The target was a Rieske domain-containing protein from Nitrospina sp.

Target sequence: MAAHKVANISELNEGECKTYTVEGQSIAVFNVGGKFTAIDDTCAHRGGSLGSGTLEGDIVTCPLHGWQYDVTTGECKMNPQVTLKSFEVKVDGDSLVLEV

Starting binder sequence: GPFDGEEYLRVRFRYLRRGRERELTVYFDRDFFEDEGDEEADREFRRARRDPRVRRAFREHHRRMFRHFPGVRLLSMTIEAV

Computed backbone of the complex, before any changes:
């Protein structure tokens, strides 16, 4: 595992999500009430980008066909057998640091 | 944007959460109607964009989605060809 600064904290406000590419892997990062979570960016349905989706509470909706995930666990709401990989996000000063 | 180069149905949901109006946008492409072959899927996609029964199915599908959003109430749903 290696730590990567992906953004300043100010770039991802509460209720927002964005996609970051680290070591060739796309990872969606979410600000849920001031806490940061991260999961695989690629929706298991047809590959829509979750970081381009809509976050409401701790549920993100994929912009392609509307599959939904819990952004704190990676669990898919449409298919509970699907869980996307989670990543650790840390705040270091003003920086968001993603461990991949 | 991320959906350039293909036709989509853009579905916009307005909903209320904790007294605030919010909006969710979802795109549906030809893959949603896929299973008929290329020419048939294309015809079905075009027909679905204008057929009221297909719009009803879209509404029903997306109402079920909202059961996972805590404390939300769907206000309206609009469907636009893009």
């Amino acid at each position: 595992m290696a730590a990567h600064k992906v953004a300043n904290i100010s770039e991802l406000n509460e209720g927002e999500c964005k996609t970051y590419t680290v070591e060739g892997q796309s990872i969606a990062v979410f600000n849920v009430g001031g806490k940061f979570t991260a999961i695989d960016d690629t929706c298991a349905h047809r590959g829509g980008s979750l970081g381009s989706g809509t976050l409401e509470g701790d549920i993100v909706t994929c912009p392609l066909h509307g599959w939904q995930y819990d952004v704190t666990t990676g669990e898919c709401k449409m298919n509970p057998q699907v869980t996307l990989k989670s990543f650790e996000v840390k705040v270091d000063g003003d920086s968001l640091v993603l461990e991949v | 944007g991320p959906f350039d180069g293909e036709e989509y149905l853009r579905v916009r949901f307005r909903y209320l959460r904790r007294g605030r109006e919010r909006e969710l946008t979802v795109y549906f492409d030809r893959d949603f109607f896929e299973d008929e072959g290329d020419e048939e899927a294309d015809r079905e996609f075009r027909r679905a964009r204008r057929d009221p029964r297909v719009r009803r199915a879209f509404r029903e599908h997306h109402r079920r989605m909202f059961r996972h959003f805590p404390g939300v109430r769907l206000l309206s749903m609009t469907i636009e060809a893009v």

All structures and binding effects described here were predicted by computation, and none was measured experimentally.

The first trial introduced V26Y+D29L+M65Y into the binder. V26, on the second strand, lay against target H65 and G66, the loop residue D29 hydrogen-bonded to target H65, and M65, on the third helix, touched target G66. Predicted affinity fell sharply, and no reliable binding pose emerged. Two tyrosines may have crowded the surface around target G66, although the loss of the aspartate could also have mattered.

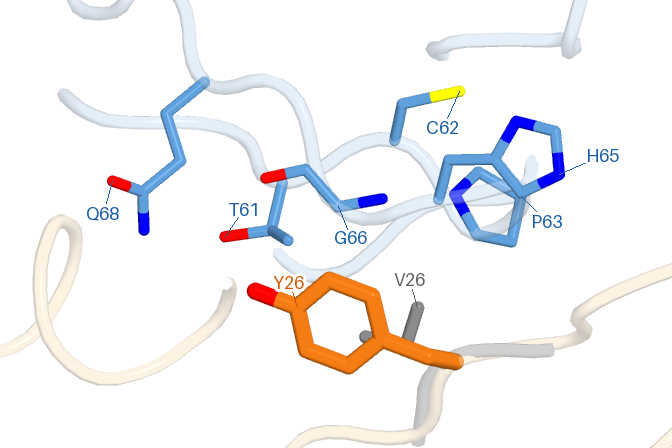
V26Y overlaid on the parent pose, with the old side chain in gray, the new one in orange and target residues, including H65 and G66, in blue. In every panel, a dashed line is a polar contact in that particular model; only those that persist from model to model count as bonds in the text.

In trial 2, L24H+E34S replaced a second-strand leucine resting on target T54 and T61 and a first-helix glutamate salt-bridged to target R46. The variant scored far below the parent sequence and could not be placed with confidence. Plausibly, histidine suited the threonine methyl groups less well, while serine could not supply the charge pair.

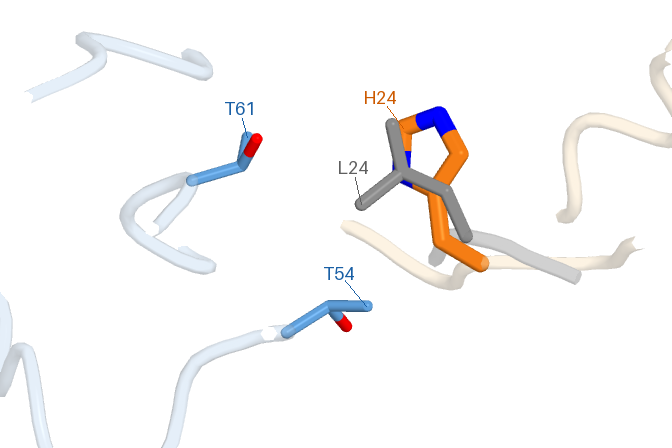
L24H on the parent pose, beside target T54 and T61.

F3L+E34R+H68K altered a loop residue with no persistent target contact, the glutamate paired with target R46, and a loop histidine lying against target K77. Predicted binding was greatly reduced, with no dependable pose. Both new positive charges would have faced positive target residues, suggesting repulsion.

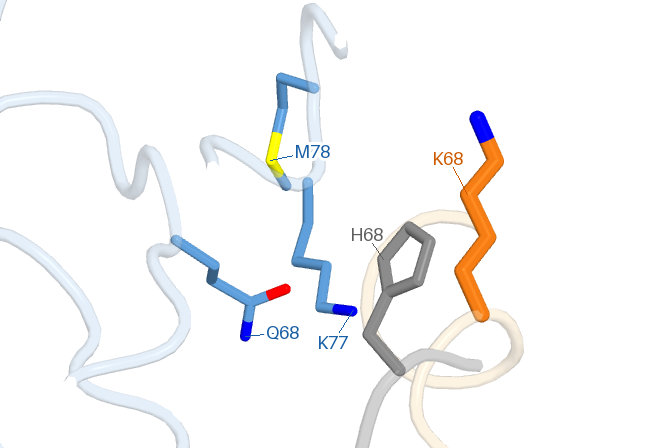
H68K on the parent pose, near target Q68, K77 and M78.

Trial 4, E34D+H68K+F69N, changed the same partners of target R46 and K77, along with a loop phenylalanine covering target E56 and I59. It came out far behind in the prediction. The pose was uncertain, but a small, polar asparagine would probably have left target I59 poorly covered.

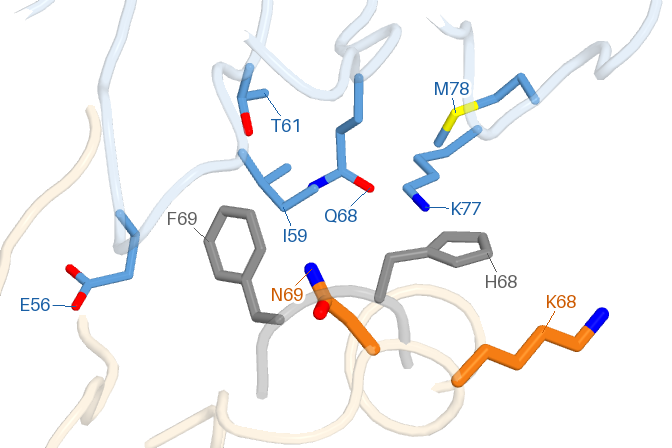
H68K+F69N on the parent pose, with target E56, I59 and K77.

Y15F+D29R removed two hydrogen-bonding groups, the first-strand hydroxyl directed at target E56 and the carboxylate directed at target H65. A large fall in predicted affinity followed. No trustworthy pose was obtained, and either missing bond may have contributed.

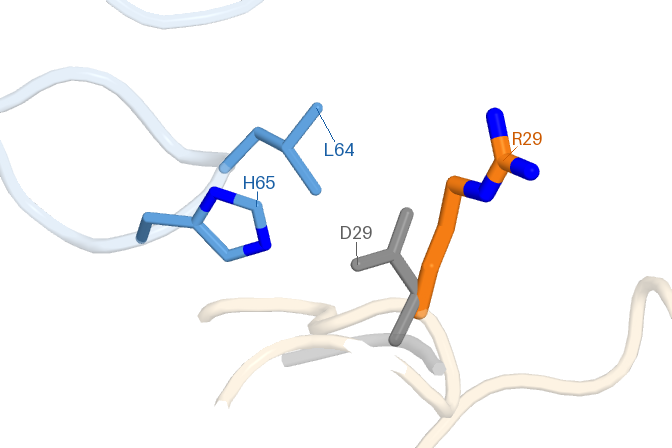
D29R on the parent pose, next to target L64 and H65.

In trial 6, F32M+F69Y exchanged the first-helix ring touching target H65 and the loop ring touching target E56 and I59. Predicted binding was reduced. Without a reliable pose, the contacts offered no explanation.

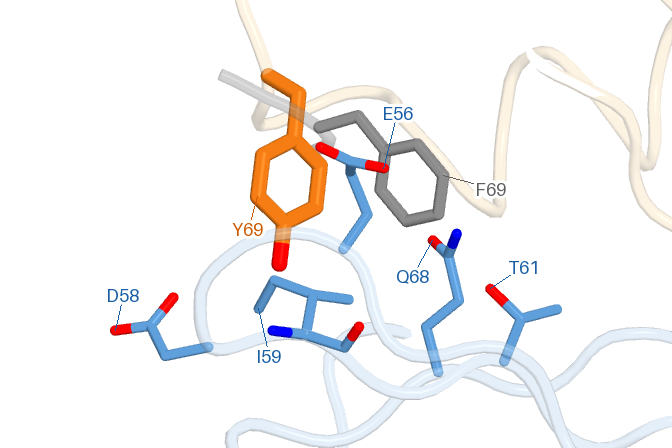
F69Y on the parent pose, near target E56, D58 and I59.

F28Y+D29L changed two neighbours of target H65, a second-strand ring pressed against it and the aspartate hydrogen-bonded to it. This pair scored far below the parent sequence, and its placement was unresolved. The loss of a polar partner for the histidine was a possible cause, inseparable from the effect of the added hydroxyl.

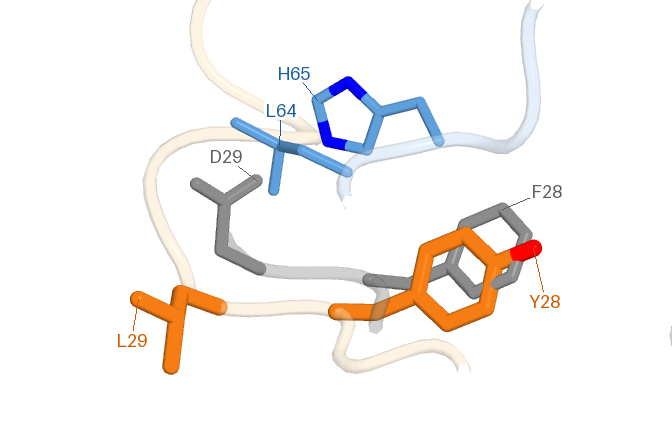
F28Y+D29L on the parent pose, beside target L64 and H65.

Trial 8, D31E+F69W, lengthened a first-helix acid touching target R46 and enlarged the ring over target E56 and I59. Predicted affinity rose, and the variant became the parent sequence. Binder E31 formed a salt bridge with target R46, while W69 contacted target T54, E56, I59 and Q68 and hydrogen-bonded to the I59 backbone. The extra methylene probably brought the carboxylate within reach of the arginine, and the indole offered both a broader face and a hydrogen-bond donor. Either could have accounted for the gain.

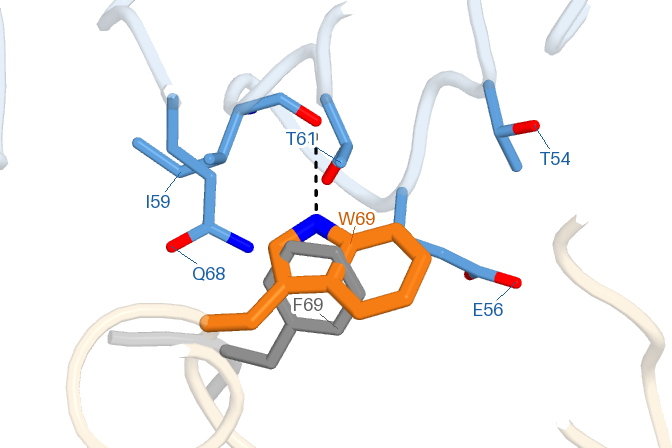
F69W among target T54, E56, I59, T61 and Q68.

A57K+M65F modified the third helix, where A57 made no lasting target contact and M65 now touched target G66, Q68 and M78. The variant came out ahead in the prediction, and both mutations were carried forward. K57 likewise made no steady contact, whereas F65 rested on target G66 and hydrogen-bonded through its backbone to target Q68. Elsewhere, binder R22 gained a hydrogen bond to the target L55 backbone, and binder H68 reached target I59. A flat ring may suit the exposed backbone at a glycine, though an indirect effect of K57 could not be excluded.

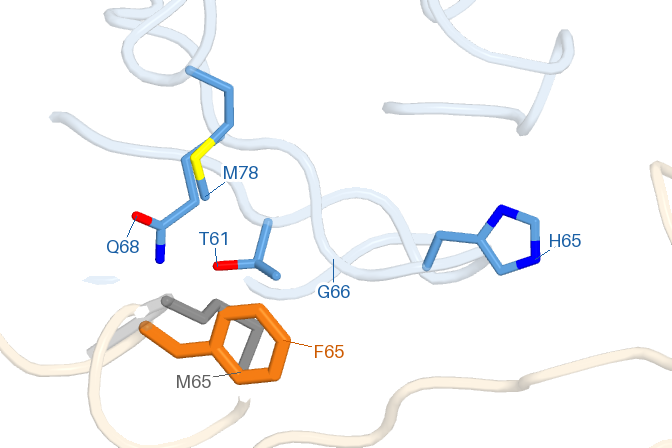
M65F with target G66, Q68 and M78.

In trial 10, E23R+D29L+E31D altered a second-strand residue grazing target T54, the aspartate bonded to target H65, and the glutamate bridging to target R46. The combination was expected to reduce affinity. R23 remained peripheral, L29 lay against target H65 with a backbone hydrogen bond to it, and D31 scarcely reached target R46. The newly gained contacts of binder R22 and H68 also disappeared. The lost salt bridge was consistent with a need for the longer acid at position 31.

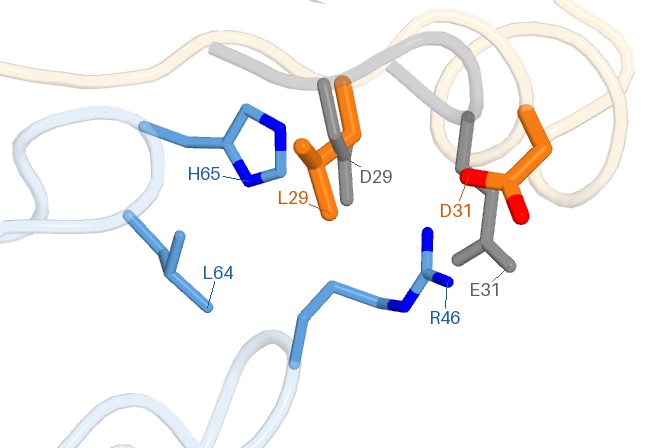
D29L+E31D near target R46, L64 and H65.

Y15F+E23R changed the tyrosine that touched and hydrogen-bonded to target E56, together with the glutamate at the edge of target T54. It scored below the parent sequence. F15 only brushed target E56, and R23 had no stable contact, suggesting that the hydroxyl had helped hold the ring against the target carboxylate.

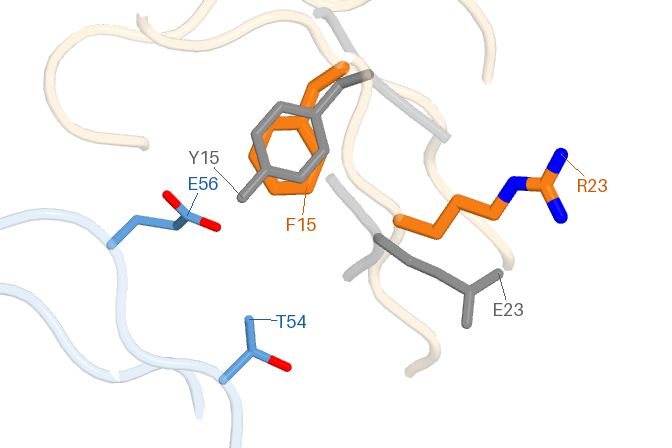
Y15F+E23R with target T54 and E56.

Trial 12, T25S+H68E, involved a second-strand threonine in marginal contact with target T54 and P63 and the histidine against target I59 and K77. Predicted affinity dropped steeply, leaving no credible pose. A charge complementary to the lysine was apparently insufficient, perhaps because glutamate covered the isoleucine poorly or because serine weakened the strand.

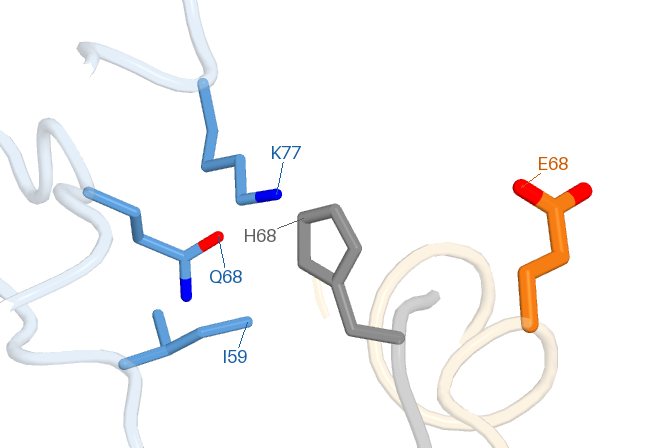
H68E on the parent pose, near target I59, Q68 and K77.

L24I+H68R reshaped the side chain on target T54 and T61 and again replaced the histidine on target I59 and K77. The variant finished far behind in the prediction and lacked a well-defined pose. Branching nearer the backbone may have spoiled the fit to the threonines, and arginine may have been repelled by the lysine.

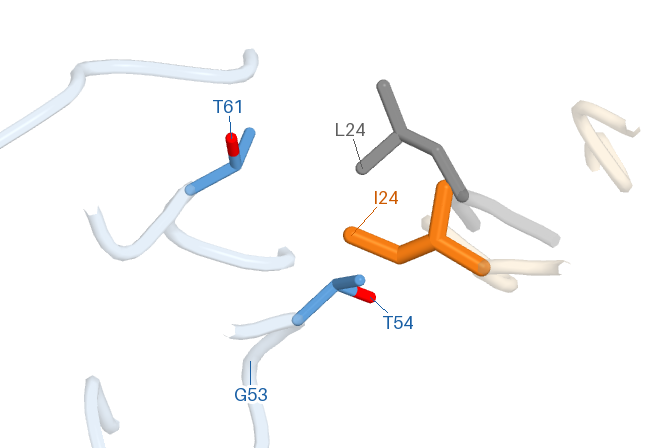
L24I on the parent pose, beside target G53, T54 and T61.

In trial 14, F32Y+A48L+H68F changed a ring that by now only skimmed target H65, a second-helix alanine without steady target contact, and the histidine on target I59 and K77. Predicted binding was greatly improved, making this the new parent sequence. Y32 settled against target H65, F68 kept both of the histidine's partners, and L48 made no lasting contact. Binder D35 and R67 gained hydrogen bonds to target H45 and Q68, respectively, while binder F28 lost contact with target H65. A nonpolar ring plausibly suited the isoleucine and the lysine's aliphatic stem, but the share of each mutation was not established.

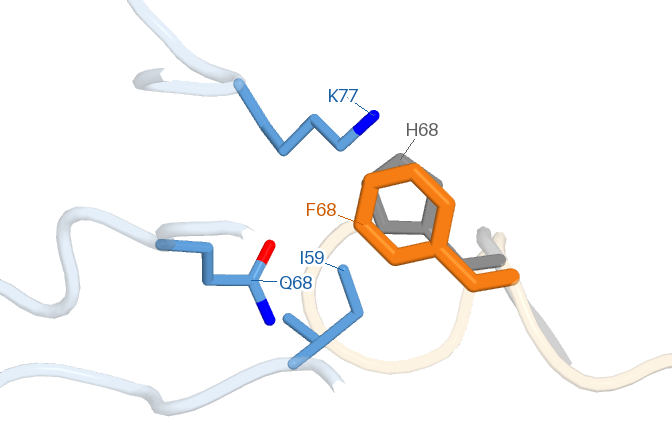
H68F with target I59, Q68 and K77.

L24F+D29Y+F65W enlarged the leucine on target T54 and T61, the aspartate bonded to target H65, and the phenylalanine contacting target G66, Q68 and M78. Predicted affinity fell substantially. F24 retained only target T54, Y29 touched target L64 with a backbone hydrogen bond to target H65, and W65 spread over target H65, G66, Q68 and M78. Binder F28 regained target H65, and binder E31 and E34 added bonds to target R46, but binder Y8, R22 and Y27 lost interactions with target L64, L55 and P63, respectively. The added bulk may have shifted the binder, so that the new contacts came at the expense of overall fit.

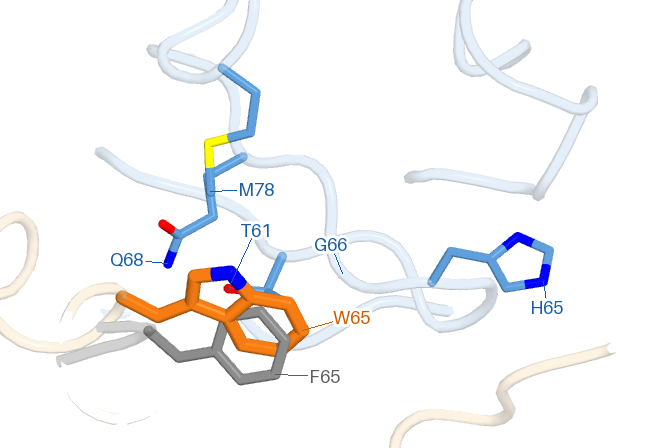
F65W among target H65, G66, Q68 and M78.

Trial 16, F65M+F68R, replaced the ring on target G66 and M78 and the ring on target I59 and K77. It scored far below the parent sequence, without a convincing pose. Methionine had been compatible with a defined interface earlier, so suspicion fell more on the positive charge beside target K77.

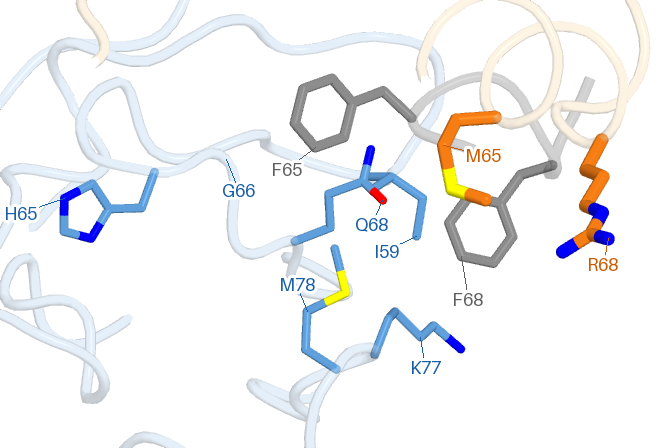
F65M+F68R on the parent pose, with target I59, G66, K77 and M78.

Y15H+E23N substituted the tyrosine bonded to target E56 and the glutamate lightly touching target T54. These mutations were expected to reduce affinity severely. H15 held no steady target contact, and N23 remained marginal. Binder F28 recovered target H65, but binder R22, D35 and F68 lost interactions with target L55, H45 and I59, respectively. Histidine was probably too short to reproduce the tyrosine's hydrogen bond, which phenylalanine had also been unable to make.

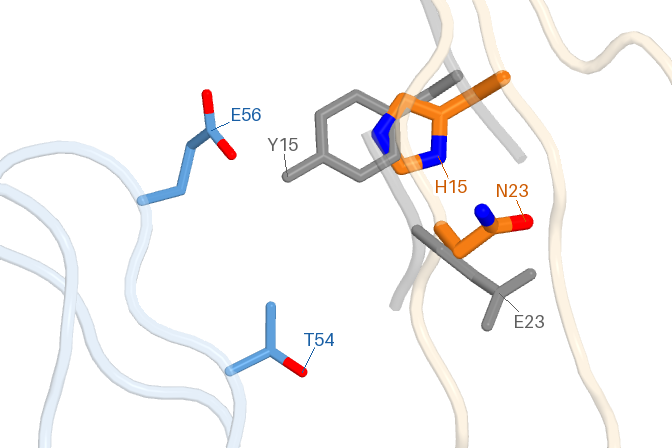
Y15H+E23N near target T54 and E56.

The best design was therefore that of trial 14, carrying D31E+F32Y+A48L+A57K+M65F+H68F+F69W. It came out far ahead of the starting binder in the prediction, with a confidently modelled interface.

Final binder sequence: GPFDGEEYLRVRFRYLRRGRERELTVYFDREYFEDEGDEEADREFRRLRRDPRVRRKFREHHRRFFRFWPGVRLLSMTIEAV

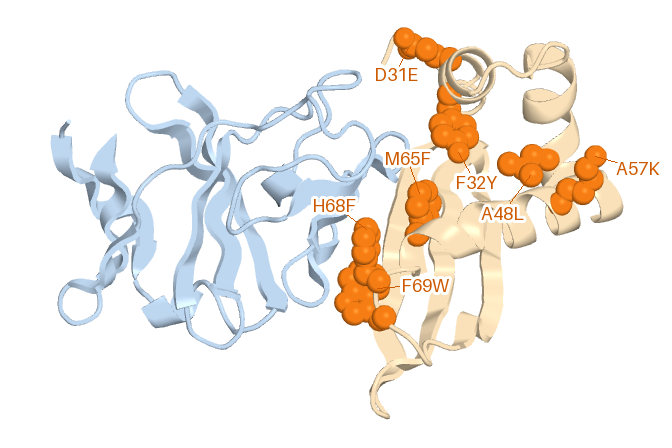
The final complex, with the target in pale blue, the binder in pale orange and side chains that differ from the start as orange spheres.

Overall, the predictions favored a binder whose second strand paired through the Y27 backbone with target P63 and H65, flanked by modestly sized nonpolar side chains: L24 on target T54 and T61, and V26 on target H65 and G66. Aromatic residues were preferred around this strand, with Y32 on target H65, F65 on target G66 and M78, F68 on target I59 and K77, and W69 on target E56 and I59. The favored polar partners were binder Y15, R17 and R22 for target E56, binder D29 for target H65, and the binder acids E31 and D35 for target R46.

Because mutations were always tested in combination, these preferences remained inferences, and K57 and L48 had no evident interface role. The predictions disfavored variants that placed either charge at binder position 68, replaced tyrosine at 15 or aspartate at 29, shortened or removed the acids facing target R46, or put bulky rings at binder positions 24 and 26.